Mutations in an antibody Fv designed against a DUF982 domain-containing protein

The target was a DUF982 domain-containing protein from Rhizobium tubonense.

Target sequence: MQEQNRPSLIFTARKSLWRWEIKRMLSDMDWSRGIYVSTTGAEVFQLIDNTRSALKLLMNAWPVSDGRQFVNAMVLCQSVLDGQLDPDRARDAFIEAAWEANVVVRERAKSHP

Starting Fv, with heavy and light chains each numbered sequentially: VH: QVQLVQSGAEVKKPGSSVKVSCKASGGRIATLLISWVRQAPGQGLEWMGWIYAVLDMKNYAQKFQGRVIITADESSNTAYMELNSLKSEDTAVYYCAKINMYYKIPGDKYLTFALDIWGQGTMVTVSS VL: DIVLTQTPLSLPVSLGDQASISCRSSQSLLDSNGSTFLHWYLQKPGQSPKLLIYKASNRASGVPDRFSGSGSGTDFTLKISRVEAEDLGVYFCSQARTRRSTTFGAGTKLELK

Predicted starting complex, target first:
Amino acid sequence: MQEQNRPSLIFTARKSLWRWEIKRMLSDMDWSRGIYVSTTGAEVFQLIDNTRSALKLLMNAWPVSDGRQFVNAMVLCQSVLDGQLDPDRARDAFIEAAWEANVVVRERAKSHP
Amino acid sequence: QVQLVQSGAEVKKPGSSVKVSCKASGGRIATLLISWVRQAPGQGLEWMGWIYAVLDMKNYAQKFQGRVIITADESSNTAYMELNSLKSEDTAVYYCAKINMYYKIPGDKYLTFALDIWGQGTMVTVSS
Amino acid sequence: DIVLTQTPLSLPVSLGDQASISCRSSQSLLDSNGSTFLHWYLQKPGQSPKLLIYKASNRASGVPDRFSGSGSGTDFTLKISRVEAEDLGVYFCSQARTRRSTTFGAGTKLELK
Repeated sequence: MQEQNRPSLIFTARKSLWRWEIKRMLSDMDWSRGIYVSTTGAEVFQLIDNTRSALKLLMNAWPVSDGRQFVNAMVLCQSVLDGQLDPDRARDAFIEAAWEANVVVRERAKSHP
Repeated sequence: QVQLVQSGAEVKKPGSSVKVSCKASGGRIATLLISWVRQAPGQGLEWMGWIYAVLDMKNYAQKFQGRVIITADESSNTAYMELNSLKSEDTAVYYCAKINMYYKIPGDKYLTFALDIWGQGTMVTVSS
Repeated sequence: DIVLTQTPLSLPVSLGDQASISCRSSQSLLDSNGSTFLHWYLQKPGQSPKLLIYKASNRASGVPDRFSGSGSGTDFTLKISRVEAEDLGVYFCSQARTRRSTTFGAGTKLELK
């Protein structure tokens, strides 16, 4: 199990090694609590629970092309991708960008205490 | 301190394909926004497309749609540009370059999207 | 599609001259935040292009003070206050207004008389 942290020496399966490296990278960007977001005026919601998904939404499908909070969210998300910032700081910036753009945000309710 | 080092020159026949590599150091290829630009001899710069592998995003210039495939391999820290169905007009130097999304400067945090780090270029010659 | 027109295409100079290069965009490169997505590159003979000026007027790291950029919206100028031999080459403007693509001007060759 701990030997899996040196994948360059383990030649068991290239496909499995690649997926492990991707999964590890993605988990470094997880938020402590996800949020539901709708760019369609509360008609269709999607769960955003990590910095990668947030930045993808900002780059691909954001309803405005600019804005102070939009730019700040882009910058902080990139800082998380660079390993320089706590993912939850990008979460906070993303929420502010959503408020700026009139994107509907709902906090994910806890399932149980 | 990010550096991009490209594969060596290639000579190709018409109708074949070429795959140029761009290896990153000082940063992870998956989190770099990598653009490909070519320059025919004596000509200007022509943007081909970009990849942002961590987001699984790509965009190709319309001229190259259907002929270009841009990929990244995170295990080798290398981006690739493959151009198919080569013609003599594809003779050019092919560059990879990192897009910088923003600069930190006092009083200015706005987006930039400039090509701030370039590879050394790869000459591809297409001749019979 | 945004078209960049550079003038002149060739600019013969003597060392020590002032030089001025124009780039005109078919559409405004200014966003609602006041950011201008116009950049300048210098390609010296036998070398890769190098970022010179970003966002119309900001010098990239290591670029001498004799280079200055100006302009707004659609009309942009790169000036060299005193041309040195190391400044010779081809100058390209570029734009990234939509963040999804890049286009380049045709280039201006700065060369000795």

None of these binders was made or assayed; all structures and effects on binding are predictions.

Step 1. Heavy R28->Y, Y52->I, V54->Y and L111->F together came out behind the starting sequence in the prediction. Heavy Y28 replaced a like-charge pairing with target R24 by packing on target I22 and M25, and heavy Y54 added contact with target L26. However, heavy I52 lost the tyrosine's hydrogen bond to target Q78 and its packing on target L55 and M59, while heavy F111 traded target M74 for F70. These losses may have outweighed the added aromatic packing.

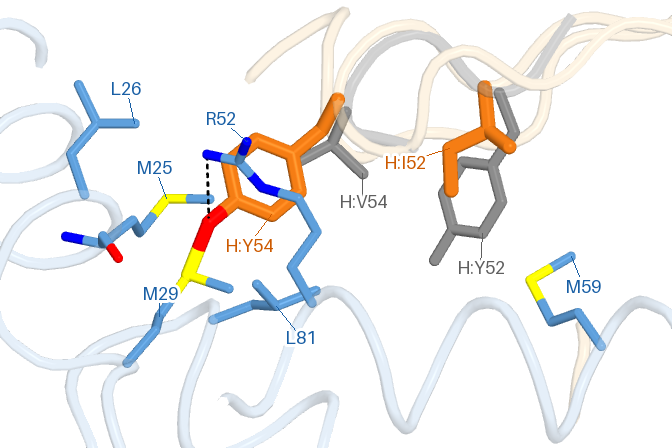
Heavy V54->Y and Y52->I near target L26, R52, M59 and L81, with the old binder laid onto the new pose (old side chains gray, new ones orange, target residues blue). Here and below, any dashes link polar atoms that lie close in one sampled model; a bond that most other predictions lack is treated as absent in the text.

Step 2. Heavy D108->E, in CDR-H3, was predicted to be harmless but no help, and was not kept. Neither acidic side chain held a steady contact with the target. Neighboring heavy K109 settled against target V75 without evident benefit.

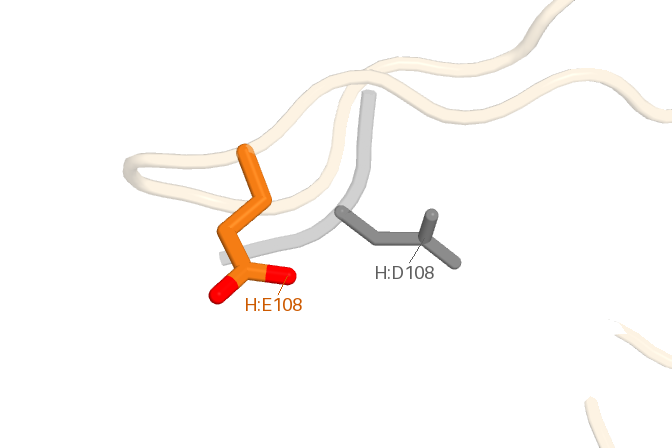
Heavy D108->E, with no target residue close enough to be drawn.

Step 3. The combination of heavy Y52->F, L55->E, D56->N and L111->I was predicted to destabilize the complex severely. The Fv could not be placed reliably, so its new contacts were unknown. Phenylalanine lacks the hydroxyl needed to bond with target Q78, and glutamate put a charge where heavy L55 had packed against target R52, L55 and K56. Either could have contributed, but neither was isolated.

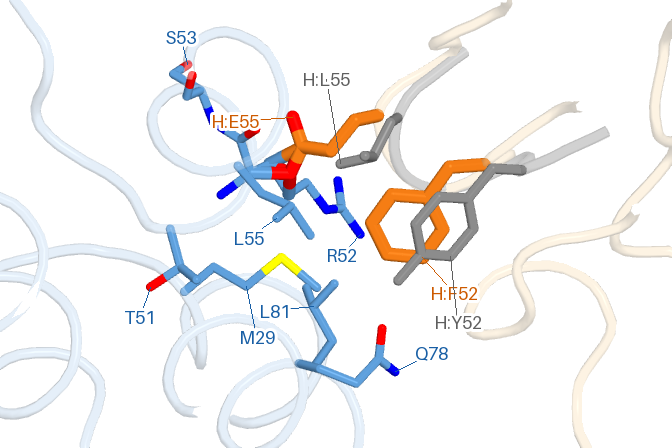
Heavy L55->E and Y52->F, shown with target R52, L55, Q78 and L81.

Step 4. Heavy R28->M came out level with the parent sequence in the prediction and was not adopted. The CDR-H1 arginine had sat near the like charge of target R24, whereas methionine lay against target I22 and M25. Small gains appeared elsewhere, but heavy Y52 lost its packing on target L55. The new hydrophobic contacts brought no net advantage.

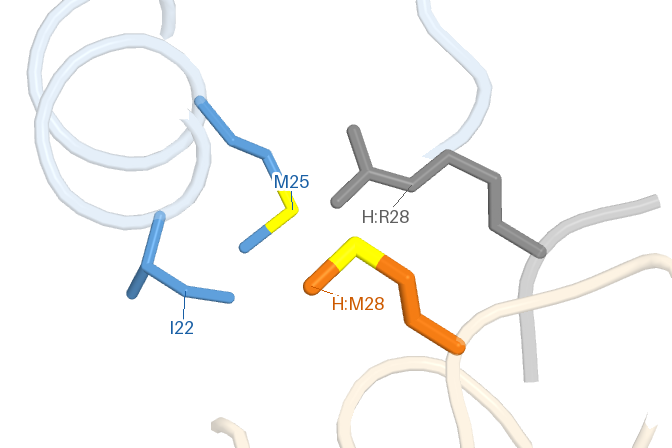
Heavy R28->M beside target I22 and M25.

Step 5. Heavy K109->Y was expected neither to help nor to hurt, and the parent sequence stayed as it was. The lysine had only grazed target V71, N72 and V75. Tyrosine packed on target V75, but that contact apparently added little.

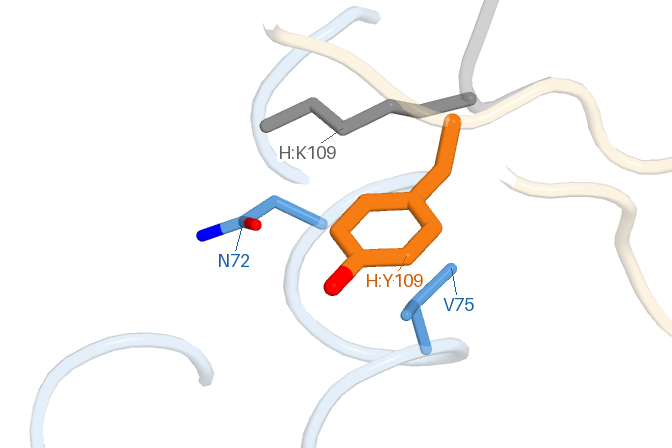
Heavy K109->Y next to target N72 and V75.

Step 6. Heavy Y52->K, in CDR-H2, was expected to enhance affinity and entered the parent sequence. Lysine preserved the hydrogen bond to target Q78 and the packing on target M59, while giving up target L55. Its slender, flexible chain may have presented a donor to the glutamine more comfortably than the ring did, although the contacts alone did not explain the gain.

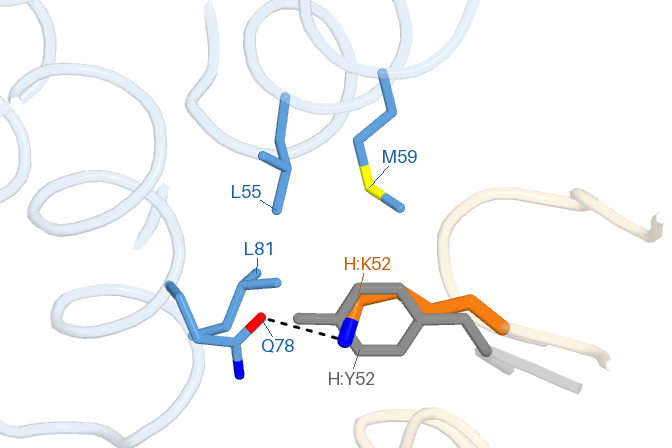
Heavy Y52->K among target L55, M59, Q78 and L81.

Step 7. Heavy R28->Q with Y102->R was predicted to be harmful relative to the new parent sequence. Heavy position 28 had no stable contact before or after. Heavy R102 kept the tyrosine's packing on target V75 and Q78 and its hydrogen bond to target S79, and added a salt bridge to target D82. Meanwhile, heavy M101 moved from target Q78 to M59. That rearrangement, or the cost of ordering an arginine, may have exceeded the value of the salt bridge.

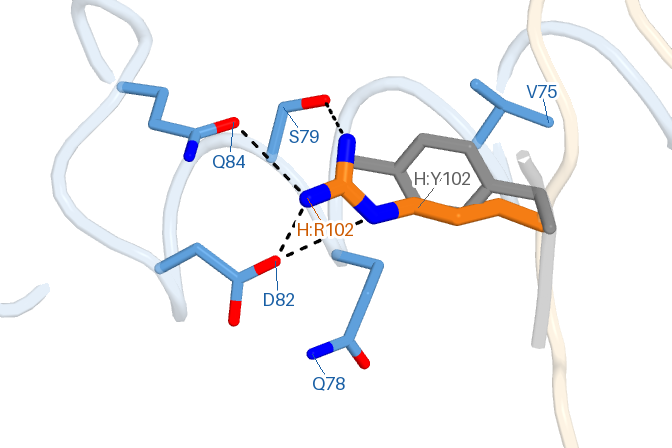
Heavy Y102->R with target V75, Q78, S79 and D82.

Step 8. Heavy L111->H was expected to reduce affinity. Leucine had covered target V71 and M74, a hydrophobic patch on a helix, whereas histidine reached only the valine. Heavy M101 also lost target Q78, and light-chain contacts around target D66 rearranged. A flat, polar ring probably suited this patch less well than leucine.

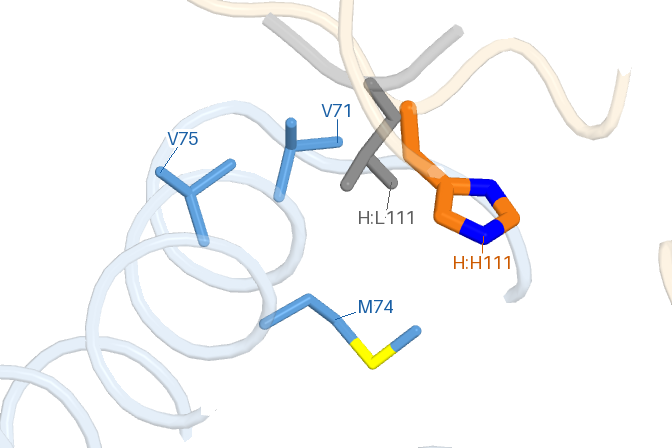
Heavy L111->H facing target V71, M74 and V75.

Step 9. Heavy L55->I, Y110->F and L111->K, together with light R100->Y, came out far behind in the prediction. Heavy K111 left the hydrophobic patch for target S65 and D66, and heavy F113 lost target M74 as well. Heavy I55 still packed but lacked the backbone hydrogen bond to target K56. Light Y100 exchanged a hydrogen bond to the backbone of target N60 for packing on target M59, and heavy position 110 remained peripheral. Both the uncovered patch and the missing bonds were plausible causes.

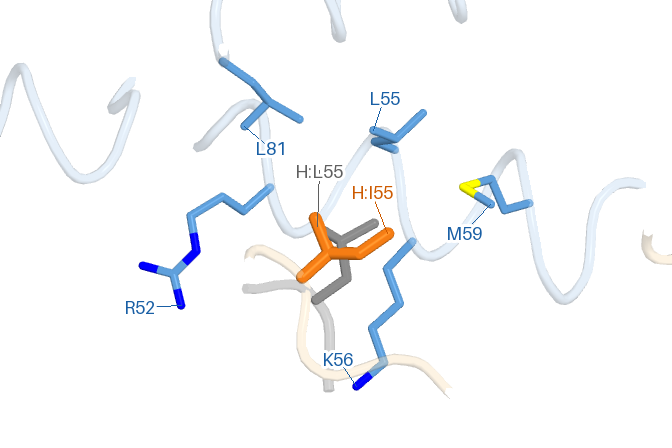
Heavy L55->I near target R52, L55, K56 and M59.

Step 10. Light R99->K left predicted affinity about the same and was not carried forward. The CDR-L3 arginine had bonded to the backbone of target S65 and rested on target S65 and F70, while lysine merely brushed target M59 and W62. The arginine's contacts therefore seemed dispensable.

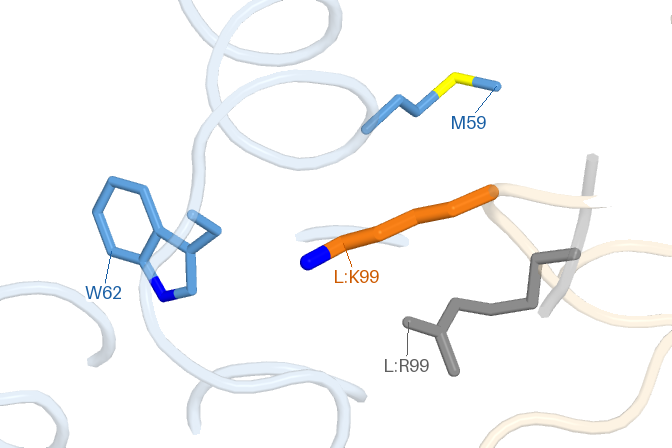
Light R99->K near target M59 and W62, with the old binder laid onto the new pose.

Step 11. Light N33->R and T98->L were together predicted to stabilize the complex, and both joined the parent sequence. Light N33 had bonded to the backbone of target D66, G67 and R68; arginine instead packed on target D66 and formed a salt bridge with it. Light L98 only skimmed target M59. The pose shifted, bringing the backbone of heavy G107 to target R68 and drawing heavy Y102 off target V75 and Q78. Charge pairing may have helped, but the two mutations were not separated.

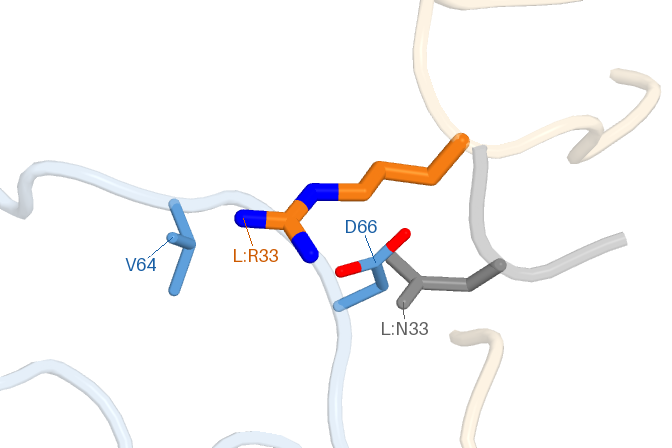
Light N33->R near target V64 and D66, with the old binder laid onto the new pose.

Step 12. Heavy K52->L, Y103->F and K109->Q, combined with light R99->G, were expected to hurt. Heavy L52 still touched target M59 but could not bond to target Q78, and heavy F103 lost the tyrosine's packing on target V71 and V75. As the pose shifted, heavy position 109 moved from target G67 to N72 and V75. Light G99 lost the arginine's bonds to the backbone of target M59 and W62. The result fitted a need for a donor at heavy position 52 without proving it.

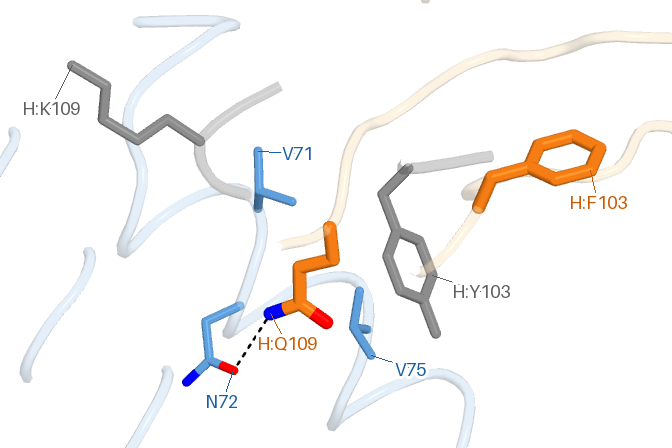
Heavy K109->Q and Y103->F near target V71, N72 and V75, with the old binder laid onto the new pose.

Step 13. Heavy V54->I, P106->G and K109->Y, plus light A96->S, came out ahead in the prediction, and all four were kept. Heavy I54 met target R52 and L81, as valine had, with a larger side chain. Heavy Y109 gave up the lysine's contacts with target G67 to lie on target V75. Heavy G106 and light S96 made no lasting contact, but the pose shifted and heavy Y102 returned to target V75 and Q78. Since heavy K109->Y alone had been neutral in step 5, the gain may have depended on fuller packing, a more flexible CDR-H3 or the changed parent sequence.

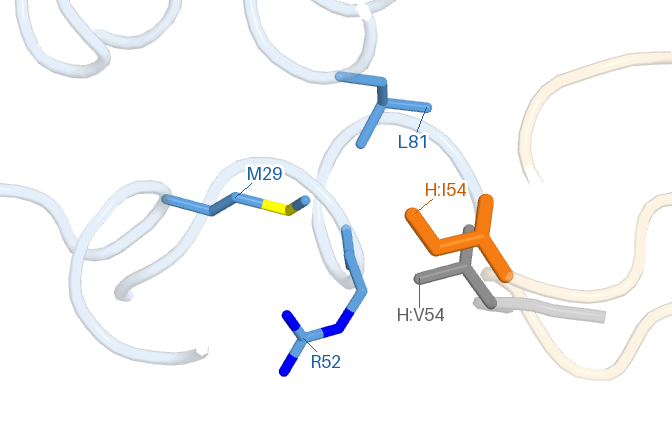
Heavy V54->I beside target M29, R52 and L81.

Step 14. Heavy M57->L with D108->E made no appreciable difference in the prediction, and neither was retained. Leucine kept the methionine's packing on target K56 and N60 but not on M59. Glutamate formed the same salt bridge to target R68 as aspartate, suggesting that both sites tolerated conservative changes.

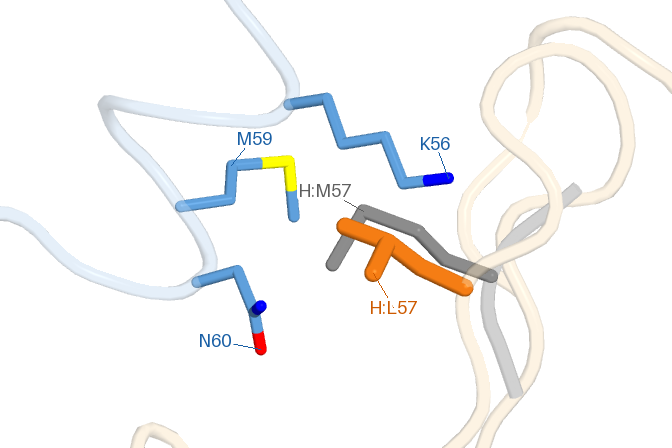
Heavy M57->L with target K56, M59 and N60.

Step 15. Heavy L55->W was expected to reduce affinity sharply. Tryptophan packed on target R52, L55 and K56 and bonded to the backbone of target R52, but the leucine's backbone hydrogen bond to target K56 disappeared. Heavy K52 and M101 both lost target M59. The bulky ring probably disturbed the fit of its neighbors.

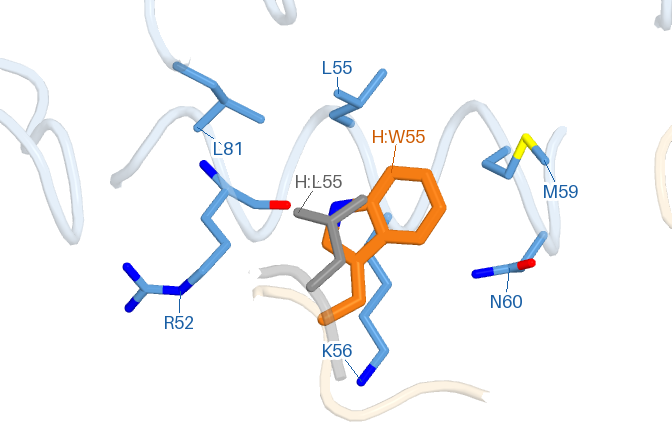
Heavy L55->W among target R52, L55, K56 and M59.

The best design arose in step 13 and came out far ahead of the start in the prediction, with a confidently modelled interface. It carried heavy Y52->K, V54->I, P106->G and K109->Y, and light N33->R, A96->S and T98->L.

Final sequence: VH: QVQLVQSGAEVKKPGSSVKVSCKASGGRIATLLISWVRQAPGQGLEWMGWIKAILDMKNYAQKFQGRVIITADESSNTAYMELNSLKSEDTAVYYCAKINMYYKIGGDYYLTFALDIWGQGTMVTVSS VL: DIVLTQTPLSLPVSLGDQASISCRSSQSLLDSRGSTFLHWYLQKPGQSPKLLIYKASNRASGVPDRFSGSGSGTDFTLKISRVEAEDLGVYFCSQSRLRRSTTFGAGTKLELK

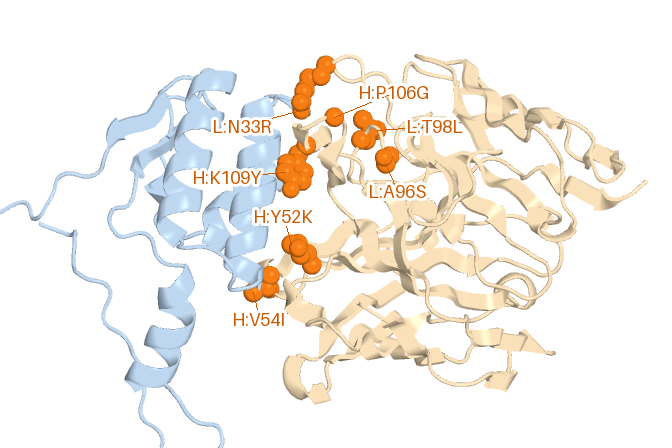
The whole final complex, with the target pale blue, the binder pale orange and side chains that differ from the start as orange spheres.

Against this target, the predictions favored moderately sized hydrophobic side chains on the helices: leucine at heavy 55 against target R52 and L55, leucine at heavy 111 on target V71 and M74, and, as part of a combination, isoleucine at heavy 54 on target L81. At heavy 52 they favored a hydrogen-bond donor for target Q78, with lysine ahead of tyrosine. Heavy M101 and Y102 completed the packing around target M59, V75 and Q78. Polar residues at light 32 and 33 suited the target loop around D66, although light R33 finally lay against target G67 and R68 without its salt bridge.

The predictions disfavored tryptophan at heavy 55 and histidine at heavy 111, as did every combination that replaced either leucine or removed the donor at heavy 52. Extra contacts from heavy 28 or 109 were not enough on their own, and the predictions favored keeping the central fit intact over adding a ring or a salt bridge at its expense.